Side-chain changes in a nanobody designed against a PqqD family chaperone

A phenylalanine on one of the target's helices lay at the heart of the site, with an aspartate a turn away and an open strand edge nearby. The target was a PqqD family peptide modification chaperone from Pontixanthobacter, possibly a single domain of it. All structures and outcomes were computed, and none was checked by experiment.

Target sequence: MSAIRKASGEFIETDVDDETIIVSLASGELFSVKETGLAIWKLIDGSRDRGQLITALSAAYSVDETEIAYDIDAFLTDAARAGLLA

Starting nanobody sequence: QVQLQESGGGLVQAGGSLRLSCKASGISVSDHNTTWYRQAPGKERELVALINTRGDTTTVDSVKGRFTISRDNVQNTVYLEMNNLKPEDTAVYYCNAETPRYAWGYWGQGTQVTVSS

Structure prediction before any mutation:
């Protein structure tokens, strides 16, 4: 399975306190992630496919894989819309 | 494409009123926690008011009783009604819509509010 990767070079990111601010270089649009979204964002490092993301977060938060899978799929949809995934 | 567009800013005299609008497209405001922030020149951005997915609102003490946040799900818009404006309310006001389940946030470009004495 192909690992999920960030579109490095298409955005810049800056950590501010407990969140990460992401700015698209193409559009100038601004996004932010914190809490669970920041955890998902950090796990997208080119080493994990969707199933591996689900397993890692299900274990980290002690929640059913079905429940966290919904959140991961929605997050990936948001990140893809923003042009942040390769 | 998700877009938040703020409007309703402008120049107003102290004691006046403005209503800011944050119109969303690509997402439903009923599914997000929406926050108005403001940032004055040379200052850090600060939270002003929040409305959660259930419709509960919170406002910071400095604007309590003067600003009211509300949501119109049909127009897909969140409002900030600002009354009894003071010069210290002068700032760029930003709309933020955040998913409560995983805290992904969309931001608008901001609208300027200038309150003259």

Residues were numbered sequentially along each chain, not by an antibody scheme. In the starting model, the nanobody's CDR3 and adjoining framework Trp107 paired through their backbone with target Leu30, Ser32 and Lys34, while their side chains reached toward the helix bearing Phe75 and Asp78. Each mutant was made from, and compared with, the best design so far, called the template.

The first mutant carried Y102N in CDR3. The binder's Tyr102 had rested against target Thr36, Asp71, Ala74 and Phe75, hydrogen bonding to Asp78 and the backbones of Gly37 and Ala74. The predicted effect was negative. No reliable bound model emerged, but the amide of asparagine may have suited this partly nonpolar spot poorly.

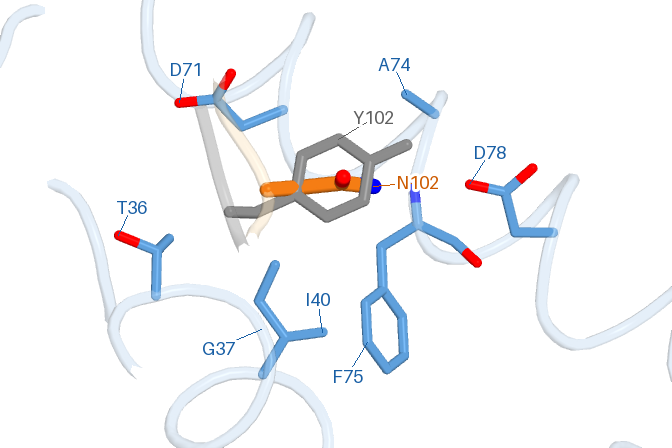
Y102N near target Thr36, Ala74, Phe75 and Asp78, with the old side chain gray, the new one orange and target residues blue. These views use one predicted model apiece and draw its polar contacts as dashes; the text follows the consensus of the predictions, so the two can differ.

T99S/Y102F removed a methyl group from binder Thr99, which only grazed target Asp78, and the hydroxyl from Tyr102, which hydrogen bonded there. The pair underperformed in silico, and its placement on the target was uncertain. A ring stripped of its polar tip might sit badly beside an aspartate, though neither change was isolated.

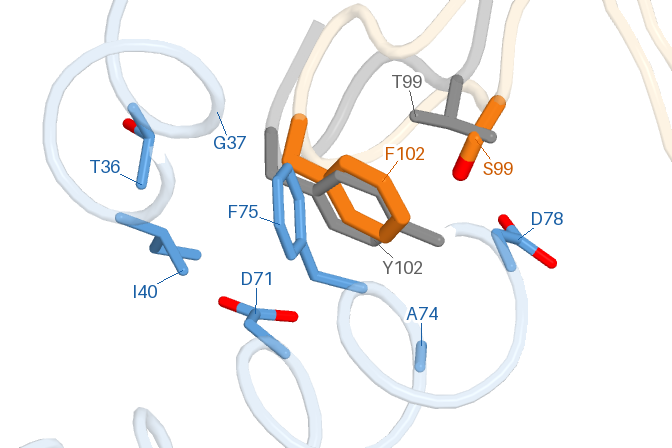
T99S/Y102F with target Asp71, Phe75 and Asp78.

W104N replaced the CDR3 tryptophan that filled a pocket formed by target Phe31, Val33, Phe75, Asp78, Ala79, Ala82 and Leu84. This was expected to hurt. The complex could not be modelled with confidence, plausibly because a short polar side chain left the largely hydrophobic pocket unfilled.

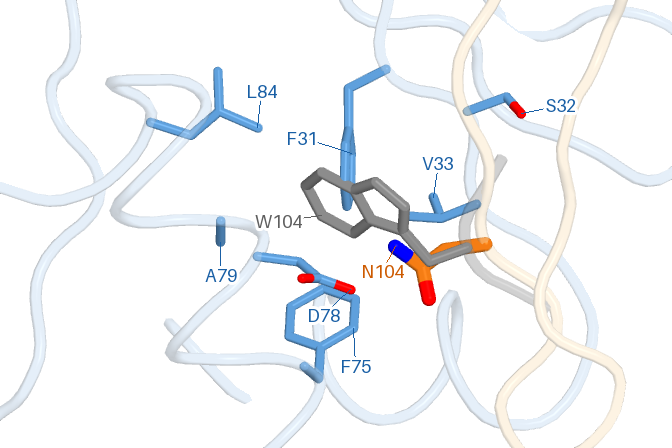
W104N among target Phe31, Val33, Phe75 and Leu84.

In R101W, tryptophan replaced a CDR3 arginine that lay against target Tyr70 and formed a salt bridge with Asp71. The mutant underperformed the template in silico and gave no dependable pose. A bulky, uncharged ring was perhaps a poor match for this acidic stretch of helix.

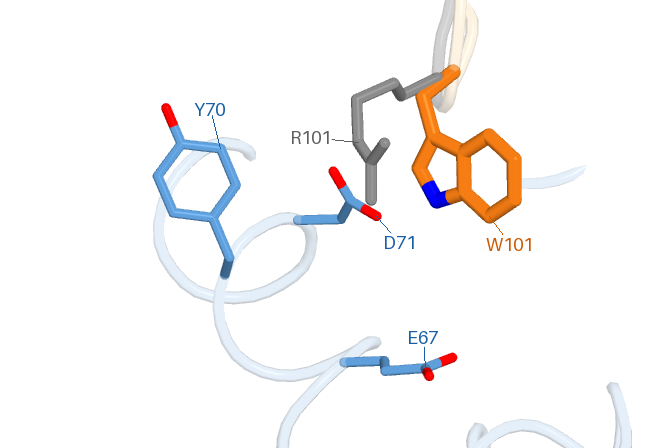
R101W beside target Glu67, Tyr70 and Asp71.

G105S added a small side chain to a CDR3 glycine whose backbone hydrogen bonded with that of target Ser32. The change was expected to help, and it entered the template. Serine kept the same bond and added no contact, so the gain may have come from a less flexible backbone that held the strand shape more readily.

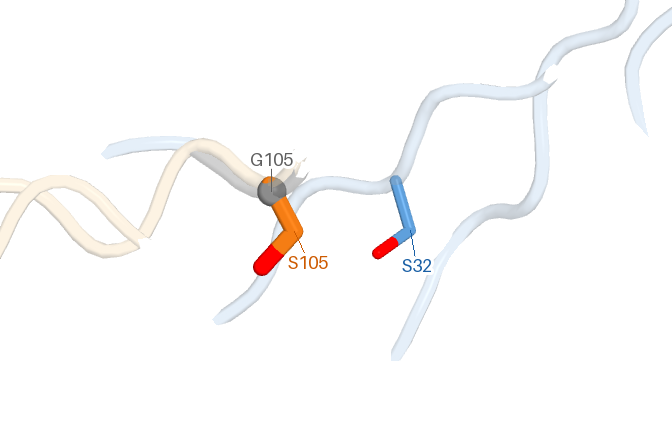
G105S opposite target Ser32.

R101K kept the positive charge of the binder arginine that met target Tyr70 and Asp71. Its predicted effect was negative, with no trustworthy pose to inspect. Lysine lacks the flat guanidinium group and may have made a poorer partner for those residues, so charge alone did not seem to explain this position.

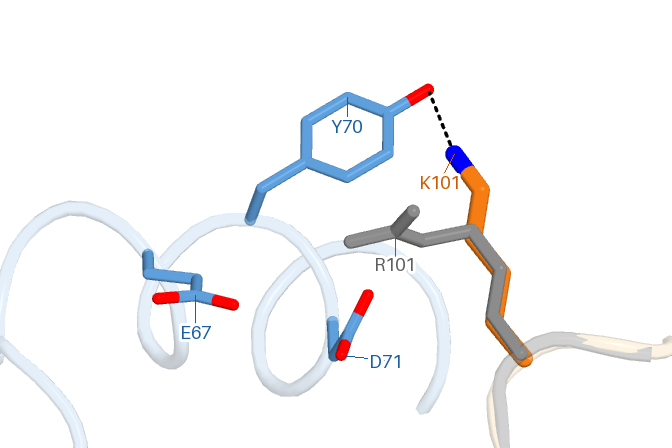
R101K beside target Glu67, Tyr70 and Asp71.

S105R put a long, basic side chain on the binder residue paired with the backbone of target Ser32. In silico it underperformed by a wide margin. The binding mode was unresolved, but crowding at the strand edge or repulsion from target Lys34 could have been responsible.

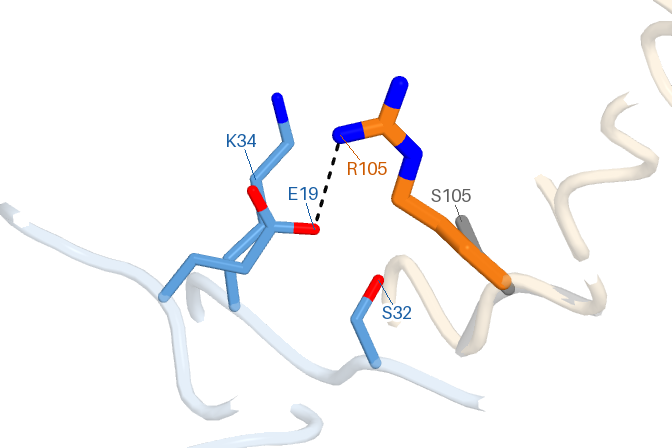
S105R near target Glu19, Ser32 and Lys34.

A103G removed the methyl group of a CDR3 alanine that touched target Lys34 and Glu35 and shared a backbone hydrogen bond with Lys34. The change was expected to hurt. No convincing pose was obtained; lost packing and a looser backbone were both possible causes.

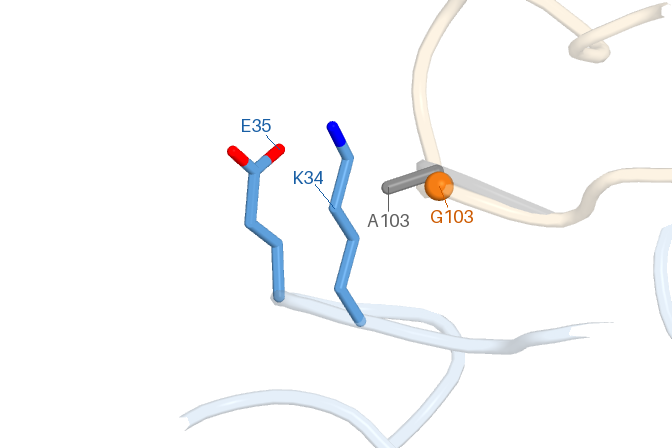
A103G beside target Lys34 and Glu35.

I27Q/Y102F altered a CDR1 isoleucine that just brushed target Arg81, together with the CDR3 tyrosine that lay on Phe75 and bonded to Asp78. The predicted effect was strongly negative, and the nanobody could not be placed reliably. Both mutants containing Y102F had now fared poorly, which cast suspicion on that change without separating it from its partners.

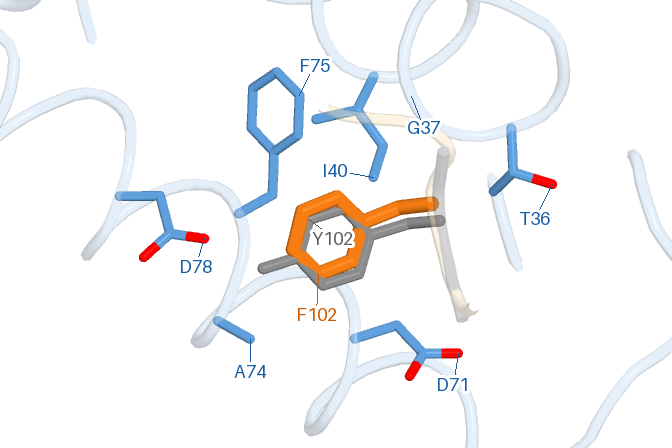
The Y102F change among target Thr36, Ala74, Phe75 and Asp78.

W104F placed a smaller aromatic ring where the binder's tryptophan had contacted target Phe31, Val33, Phe75 and the rest of the pocket. This mutant greatly outperformed the template in silico and replaced it. Phenylalanine retained the pocket contacts except Ala82, and binder Tyr102 now also leaned on target Asp78. The smaller ring probably fitted more comfortably, letting the neighbouring loop settle.

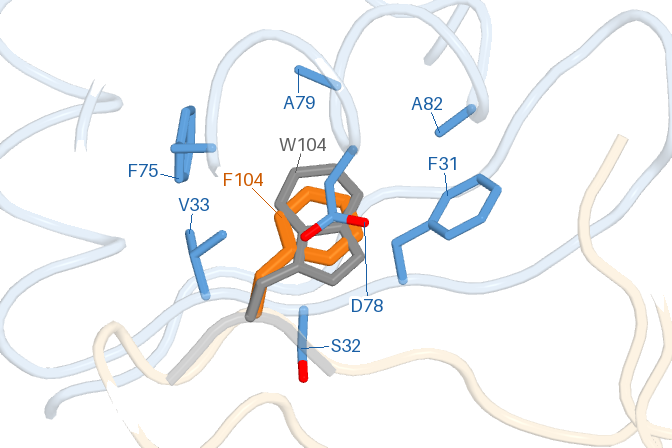
W104F among target Phe31, Val33, Phe75 and Ala79.

F104M exchanged that ring, seated among target Phe31, Val33, Phe75 and Leu84, for a flexible hydrophobic chain. It was expected to hurt badly. Although no reliable structure resulted, the outcome suggested that the pocket favoured a rigid, flat shape as well as hydrophobicity.

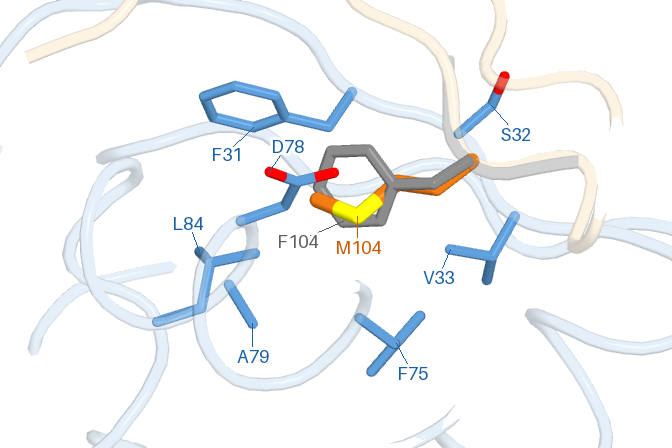
F104M among target Phe31, Val33, Phe75 and Leu84.

F104Y added a hydroxyl to the same binder ring, whose neighbours included target Ala79 and Leu84. The predicted effect was sharply negative, and the pose was uncertain. The hydroxyl may have been forced into a nonpolar recess with little room and no hydrogen-bonding partner.

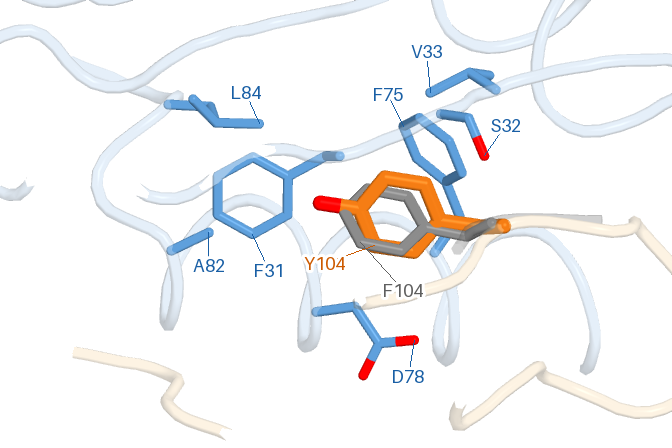
F104Y among target Phe31, Phe75, Ala82 and Leu84.

A103G was tested again, now on the template containing Phe104, where the binder's alanine still touched target Lys34 and Glu35. It underperformed in silico. Glycine kept the backbone bond to Lys34 but lost the packing, and binder Glu98 came close to the similarly charged target Glu35. The methyl group apparently helped hold the loop in a favourable position.

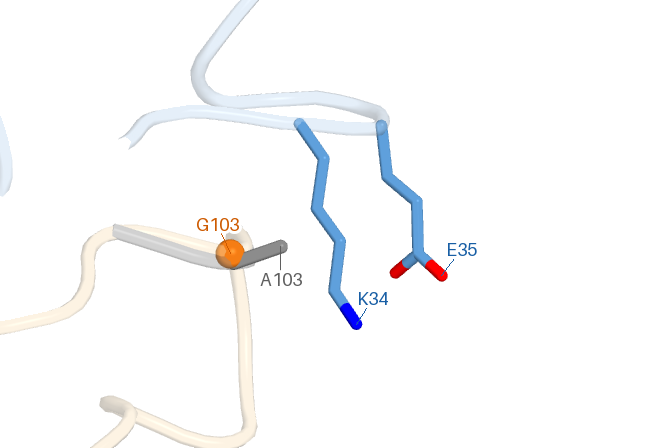
A103G with target Lys34 and Glu35.

S105K introduced lysine in place of the binder serine bonded to the backbone of target Ser32. A large negative effect was predicted. Lysine kept that bond and formed a salt bridge with target Glu19, while binder Thr99 gained a hydrogen bond to Asp78. However, the new positive charge sat near target Lys34, which lost its salt bridge to binder Glu98, and binder Ala103 no longer touched Glu35. These disruptions probably outweighed the gains.

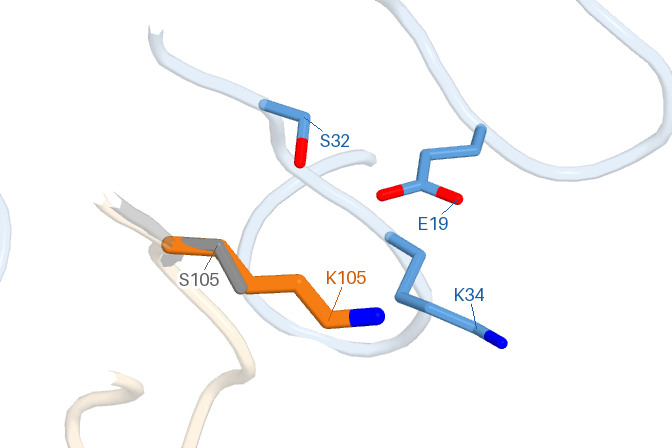
S105K near target Glu19, Ser32 and Lys34.

N33D/T34N changed adjacent residues in the binder's CDR1, neither of which had a persistent contact with the target. The pair was expected to help and was carried forward. The new residues also made no lasting contact, so the interface did not explain the gain, and neither change could be credited alone.

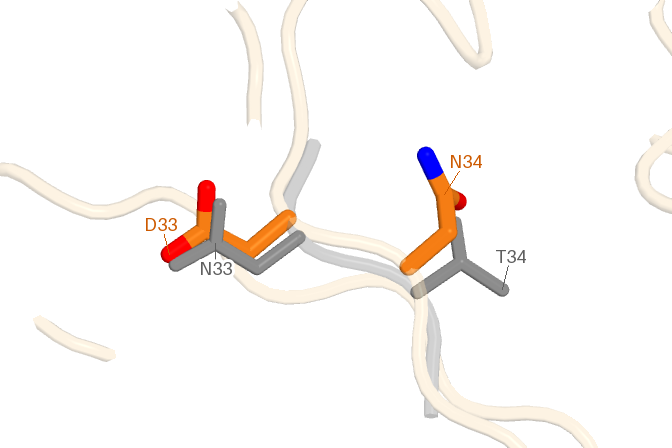
N33D/T34N, with no target residue close enough to be drawn.

Y102S shortened the binder tyrosine that spanned target Thr36, Asp71, Ala74, Phe75 and Asp78. The predicted effect was positive, and this mutant became the template. Serine kept the backbone bond to Gly37 and the packing against Ala74 and Phe75, but gave up the tyrosine's other contacts, and binder Ala103 lost touch with Glu35. Meanwhile, binder Arg101 gained a hydrogen bond to the backbone of target Glu67, and Phe104 reached Ala82. A very small residue may have let the loop sit closer. Asparagine might have been too large or polar for this, although it was tested on an earlier template.

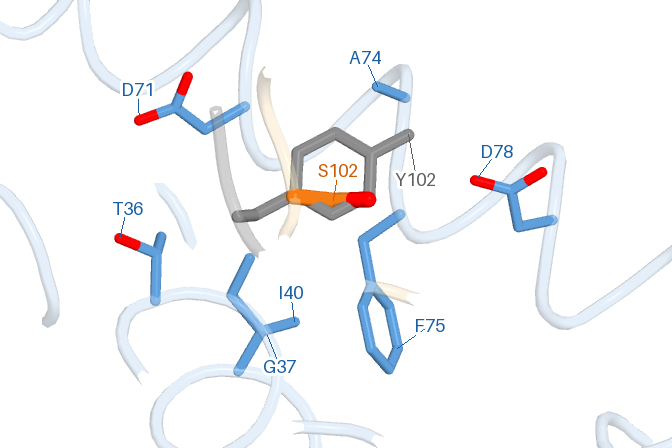
Y102S near target Gly37, Ala74, Phe75 and Asp78.

A103Q lengthened the binder alanine that touched target Lys34 and bonded to its backbone. In silico the result was about level with the template, which was retained. Glutamine preserved those contacts, packed against Glu35 and hydrogen bonded to Glu35 and Thr36. Such bonds may have done little more than replace bonds to water.

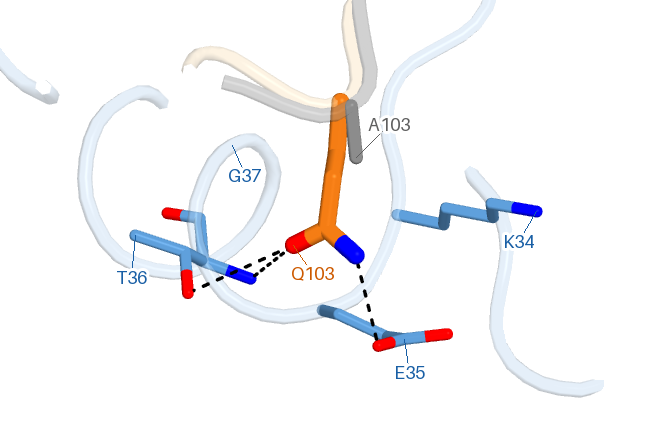
A103Q beside target Lys34, Glu35 and Thr36.

R101G removed the binder side chain that by now formed salt bridges with target Glu67 and Asp71 and lay against Tyr70. The predicted effect was roughly neutral, and the template stayed as it was. Glycine only skimmed Thr36 and Asp71, while binder Ser102 lost contact with Ala74 and Phe104 with Ala82. The contacts did not explain this tolerance. Arginine appeared dispensable here, even though tryptophan and lysine had done worse on earlier templates.

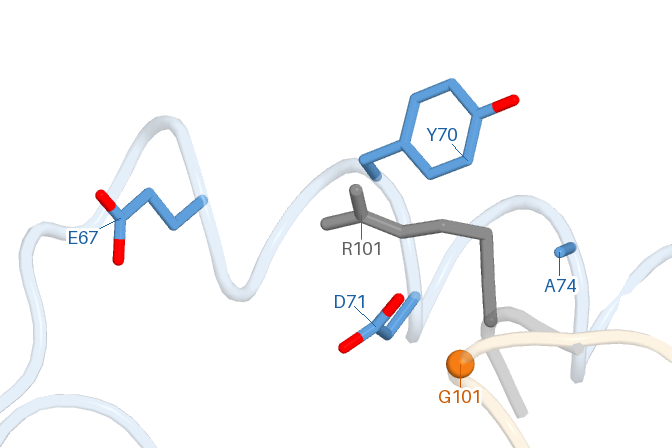
R101G near target Glu67, Tyr70 and Asp71.

The best design overall carried N33D/T34N/Y102S/W104F/G105S. It far outperformed the starting nanobody in silico, and its interface was predicted with confidence.

Best design sequence: QVQLQESGGGLVQAGGSLRLSCKASGISVSDHDNTWYRQAPGKERELVALINTRGDTTTVDSVKGRFTISRDNVQNTVYLEMNNLKPEDTAVYYCNAETPRSAFSYWGQGTQVTVSS

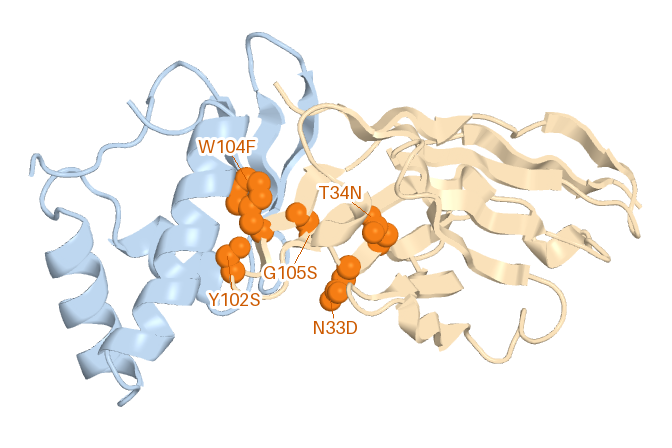
The whole final complex, with the target pale blue, the binder pale orange and side chains that differ from the start as orange spheres.

The predictions favoured a binder that paired its backbone with target Leu30, Ser32 and Lys34 through positions 107, 105 and 103, and placed phenylalanine at 104 in the pocket lined by target Phe31, Val33, Phe75 and Leu84. Tryptophan was clearly second best there, and tyrosine, methionine and asparagine were disfavoured. Binder position 105 did best with serine, whereas long basic side chains near target Lys34 were heavily penalised. Position 103 accepted alanine or glutamine, but glycine was best avoided. At 102, serine was preferred to tyrosine, while asparagine and both mutants containing phenylalanine fared poorly. Position 101 accommodated arginine beside target Glu67 and Asp71, or glycine on the best template, with lysine and tryptophan disfavoured where tested.

Binder Tyr106 and Trp107 against target Phe31, and Glu98 paired with target Lys34, also supported the modelled interface but were never varied. Overall, the predictions favoured a well-fitted aromatic anchor and an undisturbed strand pairing over additional polar contacts at the rim.